# Nanobody swaps against a CZB domain-containing protein

The target is a CZB domain-containing protein from a Polyangiaceae bacterium.

Target sequence: MKVDDAIAAHSKWKQRLKAYVDGSSKEKLSCDVVGKDDQCDLGRWLHSNDAKKLGAKAAELIPAHAEFHRCAADIVRCADHGKKAEAESKLAMGKDFSVVSAKVVTMLSALRAIMP

Starting nanobody: QVQLQESGGGLVQAGGSLRLSCAKSGRRYITFEMGWFRQAPGKEREFVAAIDWNDDFTNYADSVKGRFTILRDKGMNTAYLQMNSLEPEDTAVYYCAAELINTKKYSVEMFWGQGTQVTVSS

Co-folded model of the target and the binder:
């Protein structure tokens, strides 16, 4: 797993979700798929033995990464159920998705510094 | 200690322009996102605009799209809100907001400025 690729993938989620909620989406998102934290390259790596060898910094990222996916899934669910205003509110600065997105990207940057 | 120093408010005629600025200080925190909210008398505080600090992604409330532009200067730790084509309905107290990351704890915290009055006369 390349940490810079994980940073790039997770940094773009706000743009992806905004486009999805606005109805200009070029993607078909599923809240069930989006909510799974073990289906992306980072999620699979975090549950591997290689990640466990890196200790606390990798372990602390697991719950933050899971929360990232749960928040994203909730936004997709709101959009799919016609609750556009609620979905837009959940994307706003200071709300759960924005906060956890910042946390995941920052923790990935710190993890990069200690990886071989 | 984090401080958000705001400036740029005031009184302007409809159709006019103002530029707000917000400078962040404090070494233990890294800026993730900065933006503005506003509160008119008798209304709830509402989102206006925000900019992601590292990738320049901007987001605007529908009511200000095309009229307001948010910019940032990373070297000065400062965000700017250029407000053009102002309307009387834009009259509000504008609050700078920052999503900051504590670098020792990886905690994310919201910080708020003191607010600046923007008044748009007919």
């Amino acid at each position: 797993m390349k940490v810079d690729d994980a940073i790039a993938a997770h940094s773009k989620w706000k743009q992806r979700l905004k486009a999805y909620v606005d109805g200009s989406s070029k993607e078909k998102l599923s809240c069930d798929v989006v909510g799974k934290d073990d289906q992306c390259d980072l999620g699979r790596w975090l549950h591997s033995n290689d990640a466990k060898k890196l200790g606390a910094k990798a372990a602390e990222l697991i719950p933050a990464h899971a929360e990232f996916h749960r928040c994203a899934a909730d936004i997709v669910r709101c959009a799919d159920h016609g609750k556009k205003a609620e979905a837009e509110s959940k994307l706003a600065m200071g709300k759960d998705f924005s906060v956890v997105s910042a946390k995941v990207v920052t923790m990935l940057s710190a993890l990069r510094a200690i990886m071989p | 200690q984090v401080q958000l120093q705001e400036s740029g408010g005031g009184l302007v005629q409809a159709g006019g322009s103002l530029r707000l600025s917000c400078a962040k200080s404090g070494r233990r925190y890294i800026t993730f996102e900065m933006g503005w909210f506003r509160q008119a008398p008798g209304k709830e505080r509402e989102f206006v605009a925000a900019i992601d600090w590292n990738d320049d992604f901007t987001n605007y409330a529908d009511s200000v799209k095309g009229r307001f532009t948010i910019l940032r200067d990373k070297g000065m730790n400062t965000a700017y809100l250029q407000m053009n084509s102002l309307e009387p309905e834009d009259t509000a107290v504008y609050y700078c907001a920052a999503e900051l990351i504590n670098t020792k704890k990886y905690s994310v915290e919201m910080f708020w400025g003191q607010g600046t009055q923007v008044t748009v006369s007919s």

All structures and binding effects here are computed, not measured.

1. The first mutant makes swaps F32W, I101A and Y106F in the starting nanobody, the current lead. Binder Phe32 touches target Ala102, binder Ile101 covers target Ala102 and Thr106, and binder Tyr106 hydrogen-bonds to target Lys57 while resting on Thr106 and Ala110. Under these swaps, predicted affinity hardly moves. Binder Trp32 adds target Val105, binder Ala101 keeps only target Thr106, and binder Phe106 meets target Met107 and Ala110. Gains and losses may cancel.

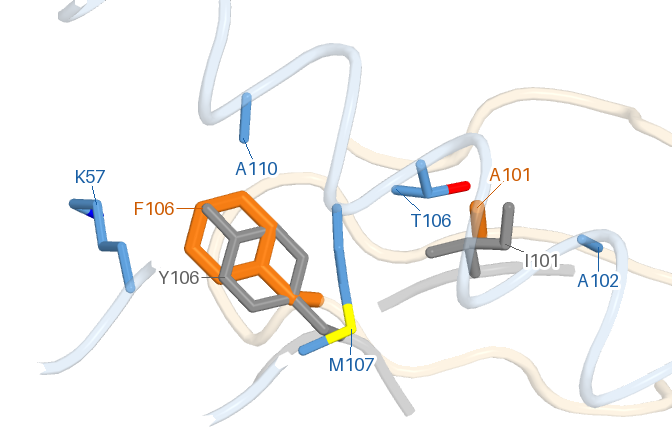
Y106F and I101A, with old side chains gray, new ones orange, and target Lys57, Ala102, Thr106, Met107 and Ala110 blue. In every panel, a dashed line is a polar contact in that particular model; the text follows the consensus of the predictions, so the two can differ.

2. Y106Q removes the ring that lies on target Thr106 and Ala110 and bonds to Lys57. The variant is predicted to be about as good a binder as the current lead. The glutamine only grazes target Lys57 and Ala110, suggesting that the tyrosine's contacts are dispensable in this design.

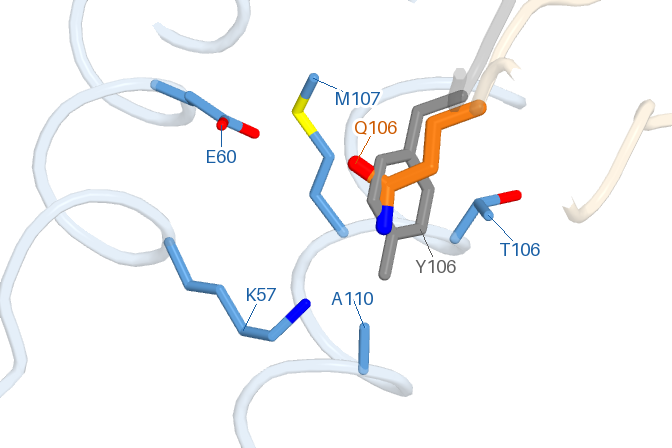
Y106Q beside target Lys57, Thr106 and Ala110.

3. F32Y and I101V alter residues over target Ala102, while F57Y alters a ring lying against target Lys14, Gln15 and Lys18. If these swaps are made, the nanobody is expected to bind about equally well. Binder Tyr32 gains a hydrogen bond to target Ser101, binder Tyr57 loses target Lys14, and binder Val101 keeps the isoleucine's contacts. The new bond may simply replace one to water.

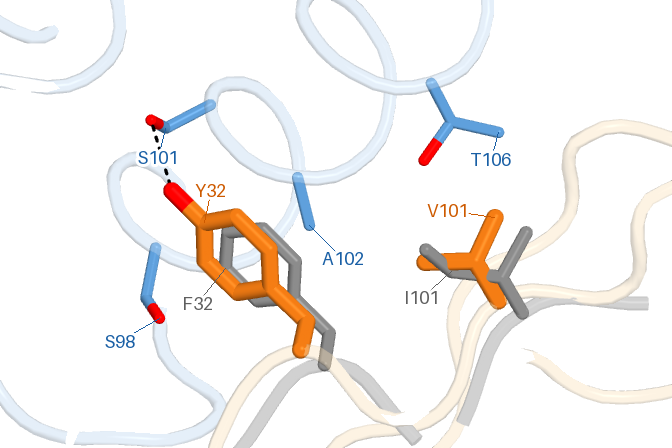
F32Y and I101V beside target Ser101, Ala102 and Thr106.

4. D52S, E99R and Y106W come together. Binder Asp52 forms a salt bridge with target Lys14, binder Glu99 touches target Met93 and hydrogen-bonds to Ser98 and the Gly94 backbone, and binder Tyr106 lies on target Thr106 and Ala110. The combination greatly hurts predicted binding. No reliable pose emerges, but later mutants tolerate both Y106W and loss of the aspartate, making the long, positive arginine the main suspect.

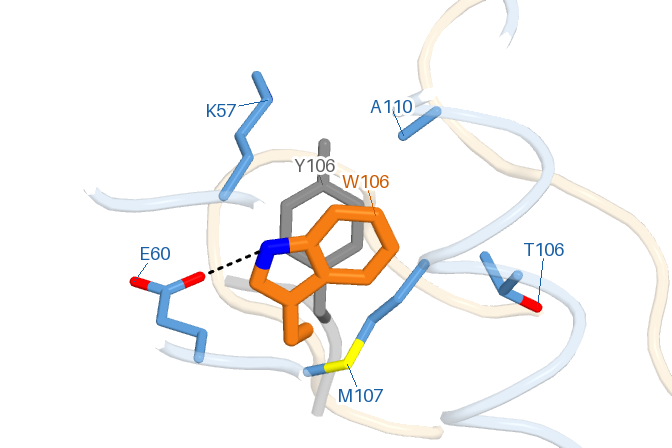
Y106W beside target Lys57, Glu60, Thr106 and Ala110.

5. F32Y alone adds a hydroxyl to the ring on target Ala102. Predicted affinity stands about level with that of the current lead. The tyrosine keeps that contact and makes no new one, so the hydroxyl appears to add little.

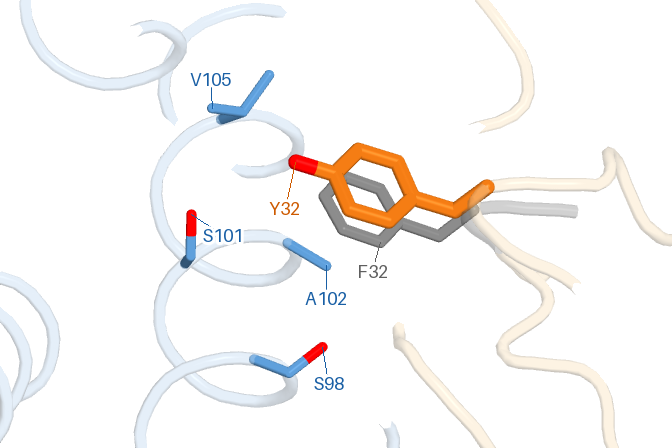
F32Y beside target Ser101, Ala102 and Val105.

6. F57Y, A97I and Y106F change residues touching, respectively, target Lys14, Gln15 and Lys18; Met93; and Lys57, Thr106 and Ala110. Under these swaps, computed affinity moves sharply downward, and the binding pose is uncertain. Both aromatic swaps are tolerated in earlier mixtures, so isoleucine may be too bulky beside target Met93, though it is not tested alone.

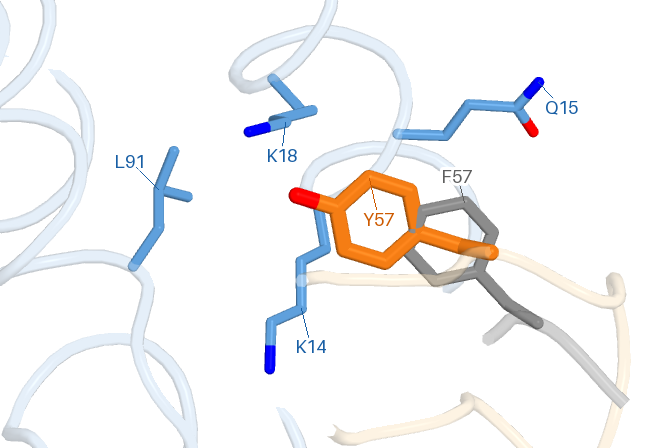
F57Y beside target Lys14, Gln15, Lys18 and Leu91.

7. Y106W alone enlarges the ring that contacts target Lys57, Thr106 and Ala110. The variant is modelled as roughly as good a binder as the current lead. Tryptophan keeps the packing but loses the hydrogen bond to target Lys57, which therefore seems to matter little.

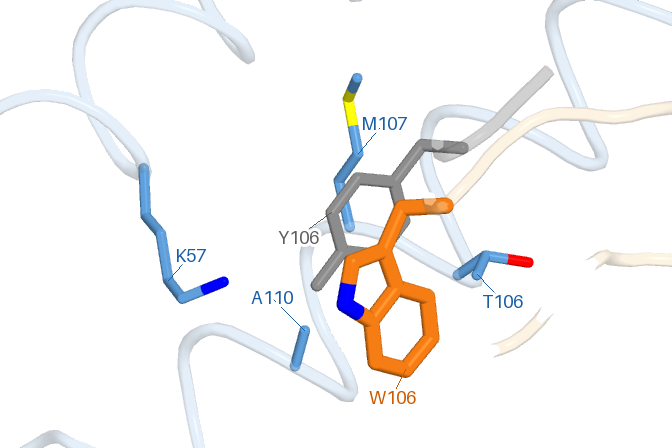
Y106W beside target Lys57, Thr106, Met107 and Ala110.

8. E33N replaces a CDR1 glutamate that forms a salt bridge with target Lys14, touches Met93 and hydrogen-bonds to Ser98. If it is made, predicted binding stays about the same. Asparagine keeps the latter contacts without the salt bridge, while binder Phe37 and Ala97 leave target Met93 and binder Asn59 leaves target Lys18. The contacts do not explain why these losses cost so little.

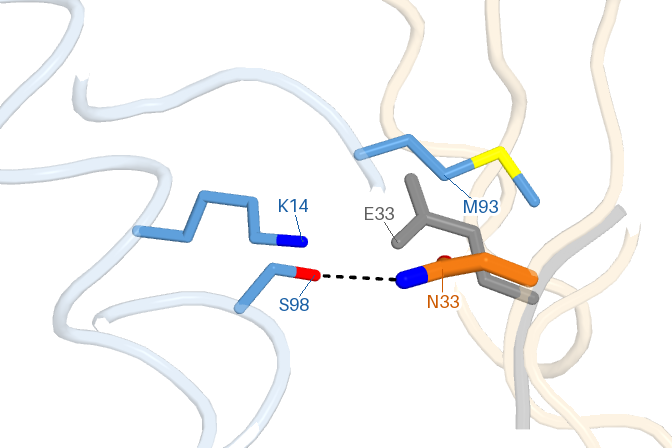
E33N beside target Lys14, Met93 and Ser98.

9. D55G removes a CDR2 side chain that only brushes target Ser11 and Gln15. It neither clearly helps nor hurts computed binding. Glycine makes no lasting contact, and binder Asp52 loses its salt bridge to target Lys14. That loss may be offset as binder Asp62 moves away from the similarly charged target Glu88.

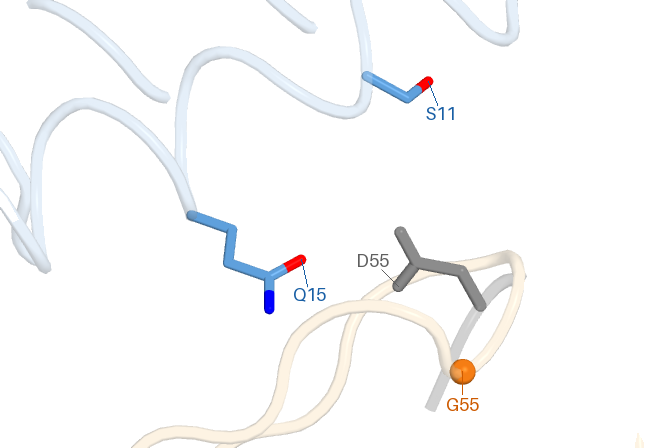
D55G beside target Ser11 and Gln15.

10. F32V shrinks the side chain on target Ala102, and V108L enlarges one on target Val99 and Ala102. Predicted affinity stands below that of the current lead. With no dependable pose, lost aromatic packing and crowding by leucine are both possible causes.

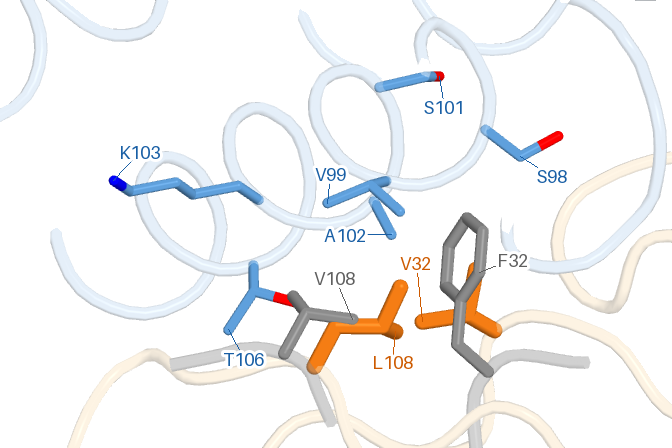
F32V and V108L beside target Val99, Ser101, Ala102 and Lys103.

11. D55N neutralizes the aspartate skimming target Ser11 and Gln15, and I101V shortens the side chain on target Ala102 and Thr106. Under this pair, predicted affinity moves upward, and the mutant becomes the current lead. Binder Asn55 just reaches target Ser11, and binder Val101 retains only target Thr106. These contacts do not explain the gain, and neither swap is tested alone.

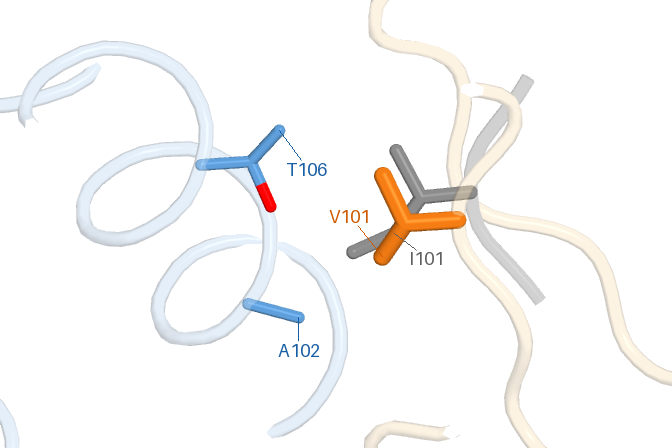
I101V beside target Ala102 and Thr106.

12. D52G removes the aspartate paired with target Lys14, and E99T replaces the glutamate hydrogen-bonded to target Ser98. The variant is predicted to bind about as well as the current lead. Glycine has no stable partner, threonine lightly touches target Met93, Gly94 and Ala102, and binder Glu33 loses its bond to target Ser98. The removed acids' bonds may have only just repaid the cost of shedding water.

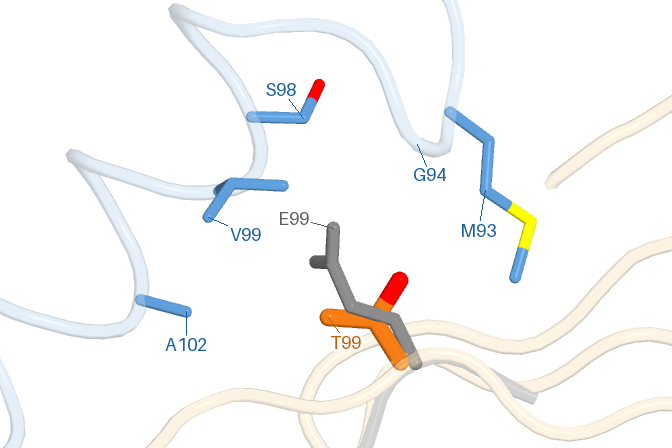
E99T beside target Met93, Gly94, Ser98 and Ala102.

13. F57N removes the ring against target Lys14, Gln15 and Lys18, and Y106R removes the one contacting target Lys57, Thr106 and Ala110. If both are made, the nanobody is expected to bind worse. Asparagine scarcely reaches target Gln15, while arginine forms a salt bridge with target Glu60 but sits near the positive Lys57. Lost packing and repulsion probably outweigh the new bridge.

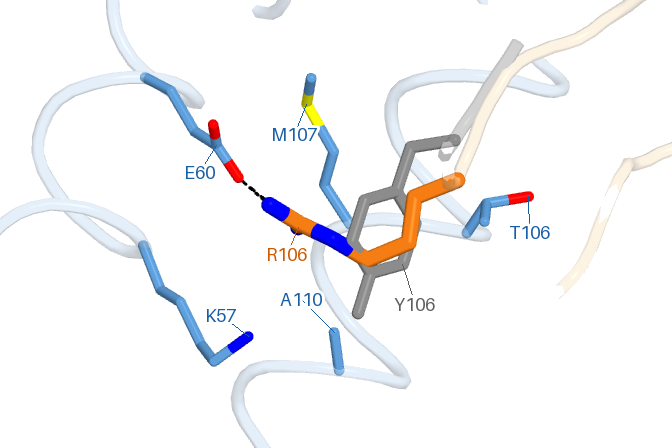
Y106R beside target Lys57, Glu60, Thr106 and Ala110.

14. F57Y, at the ring on target Lys14, Gln15 and Lys18, comes with A97T and M110A. Binder Ala97 and Met110 both touch target Met93, and the latter also meets target Gly94. The set severely hurts modelled binding and leaves no trustworthy pose. Because F57Y is tolerated elsewhere, a disturbed fit around target Met93 is the likelier cause.

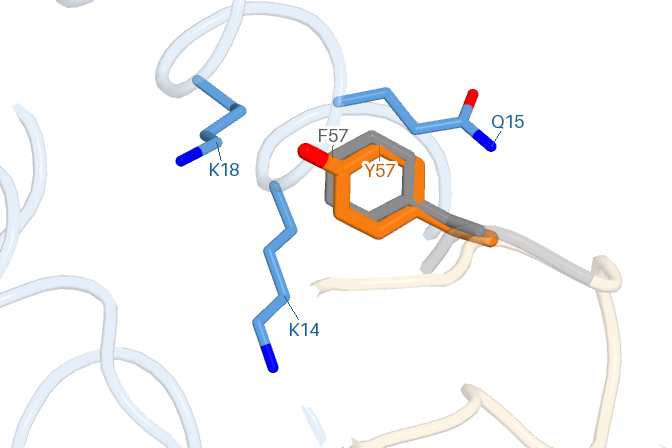
F57Y beside target Lys14, Gln15 and Lys18.

15. F32Y changes the ring now on target Ala102 and Val105, and M110F changes the methionine on target Met93 and Gly94. Computed affinity stands below that of the current lead. Both positions keep their partners and binder Tyr32 bonds to target Ser101, while binder Tyr106 loses its bond to target Lys57. As F32Y alone is neutral earlier, rigid phenylalanine may fit less well than flexible methionine.

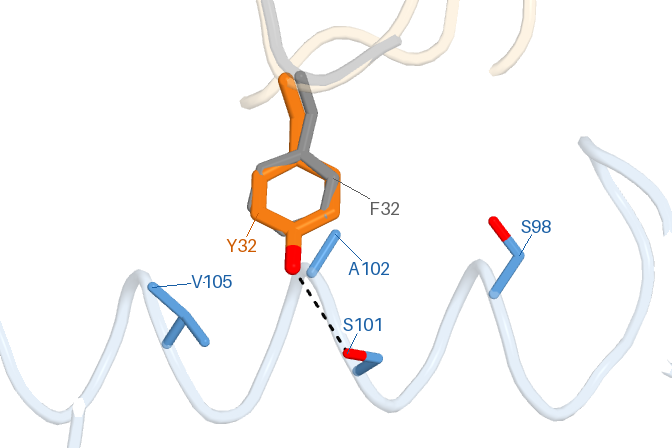
F32Y beside target Ser98, Ser101, Ala102 and Val105.

16. N54V and K105D replace binder residues with no consistent target contact, and F57Y changes the ring on target Lys14, Gln15 and Lys18. Under these swaps, predicted affinity moves upward, and all three enter the current lead. Binder Val54 reaches target Val105, binder Tyr57 lies against target Lys12 and Gln15, and binder Asp105 stays unengaged. Binder Asp52 and Tyr106 lose their bonds to target Lys14 and Lys57, respectively. New nonpolar packing or more negative charge near a lysine-rich surface could help, but no single swap can be credited.

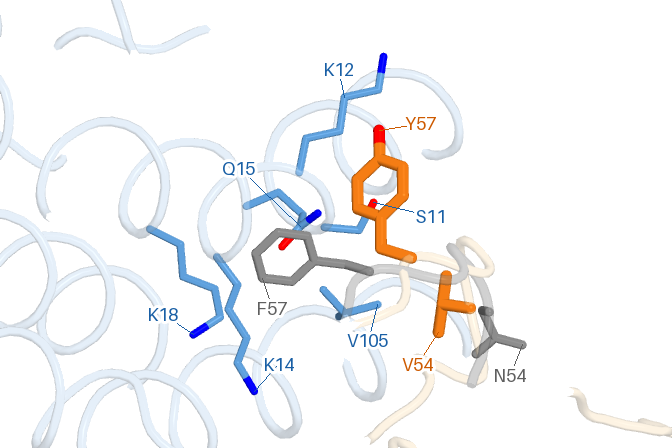
F57Y and N54V beside target Lys12, Lys14, Gln15, Lys18 and Val105.

17. Y106K replaces a ring now spread over target Lys103, Thr106, Met107 and Ala110. The variant is predicted to be a worse binder than the current lead. Lysine keeps only target Thr106, and binder Val54 and Glu99 lose target Val105 and Met93, respectively. Since glutamine sheds packing harmlessly in the starting design, positive charge near target lysines may matter more than the missing ring.

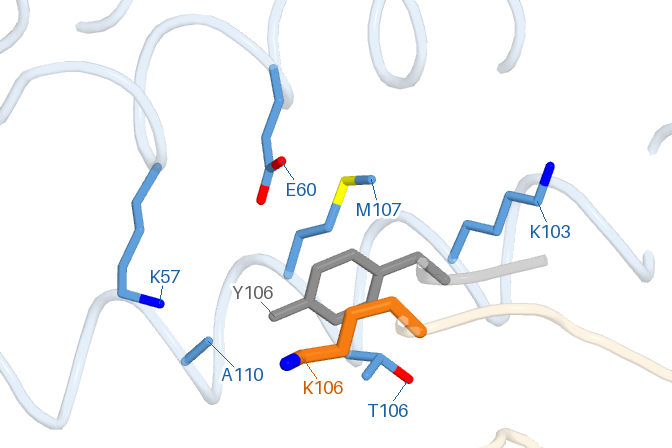
Y106K beside target Lys57, Lys103, Thr106, Met107 and Ala110.

18. E99L replaces the CDR3 glutamate that touches target Met93 and hydrogen-bonds to Ser98 and the Gly94 backbone. The swap helps predicted binding and is kept. Leucine rests against target Ser98, binder Phe37 regains target Met93, and binder Asn59 hydrogen-bonds to target Lys18, although binder Val54 leaves target Val105. Leucine is probably cheaper to bury than glutamate or arginine, and fills the space better than threonine.

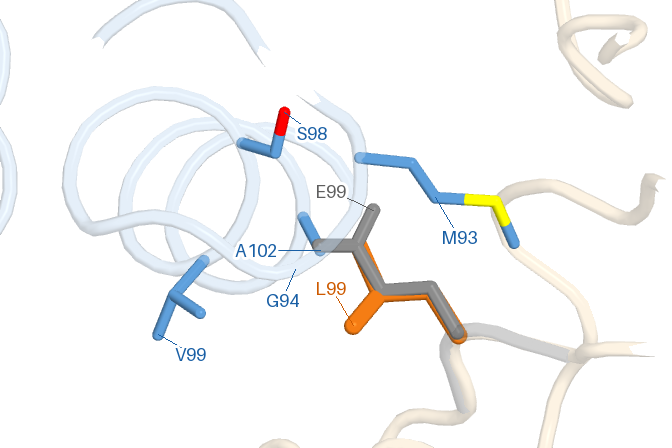
E99L beside target Met93, Gly94, Ser98 and Val99.

The best design carries N54V, D55N, F57Y, E99L, I101V and K105D. It is predicted to bind far better than the start, with a confidently modelled interface.

Final sequence: QVQLQESGGGLVQAGGSLRLSCAKSGRRYITFEMGWFRQAPGKEREFVAAIDWVNDYTNYADSVKGRFTILRDKGMNTAYLQMNSLEPEDTAVYYCAALLVNTKDYSVEMFWGQGTQVTVSS

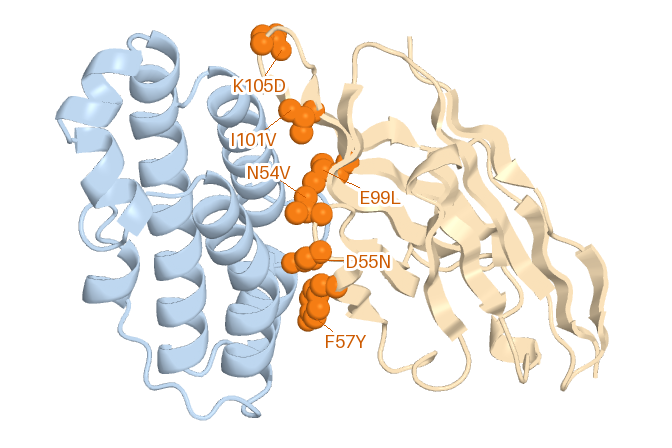
The final complex, with the target pale blue, the binder pale orange and side chains that differ from the start as orange spheres.

The predictions favor a close nonpolar fit around target Met93, supplied by binder Phe37, a small Ala97 and a flexible Met110. Along the target helix from Ser98 to Ala110, they favor uncharged, mostly hydrophobic binder side chains: an aromatic ring at 32, leucine at 99, and valines at 101 and 108. Binder position 106 accepts tyrosine, tryptophan or glutamine, at least in the starting design.

Against the target helix from Ser11 to Lys18, the favored design is more polar. Binder Asn55 bonds to the target Ser11 backbone, binder Tyr57 lies on target Gln15 and Lys18, and binder Asn59 bonds to that lysine. Binder Glu33 pairs with target Lys14, although individual salt bridges there appear dispensable.

The predictions disfavor positive charge at binder position 106. On the weaker evidence of combined swaps, they also disfavor arginine at 99, branched residues at 97, replacing Met110, losing the ring at 57, and pairing F32V with V108L.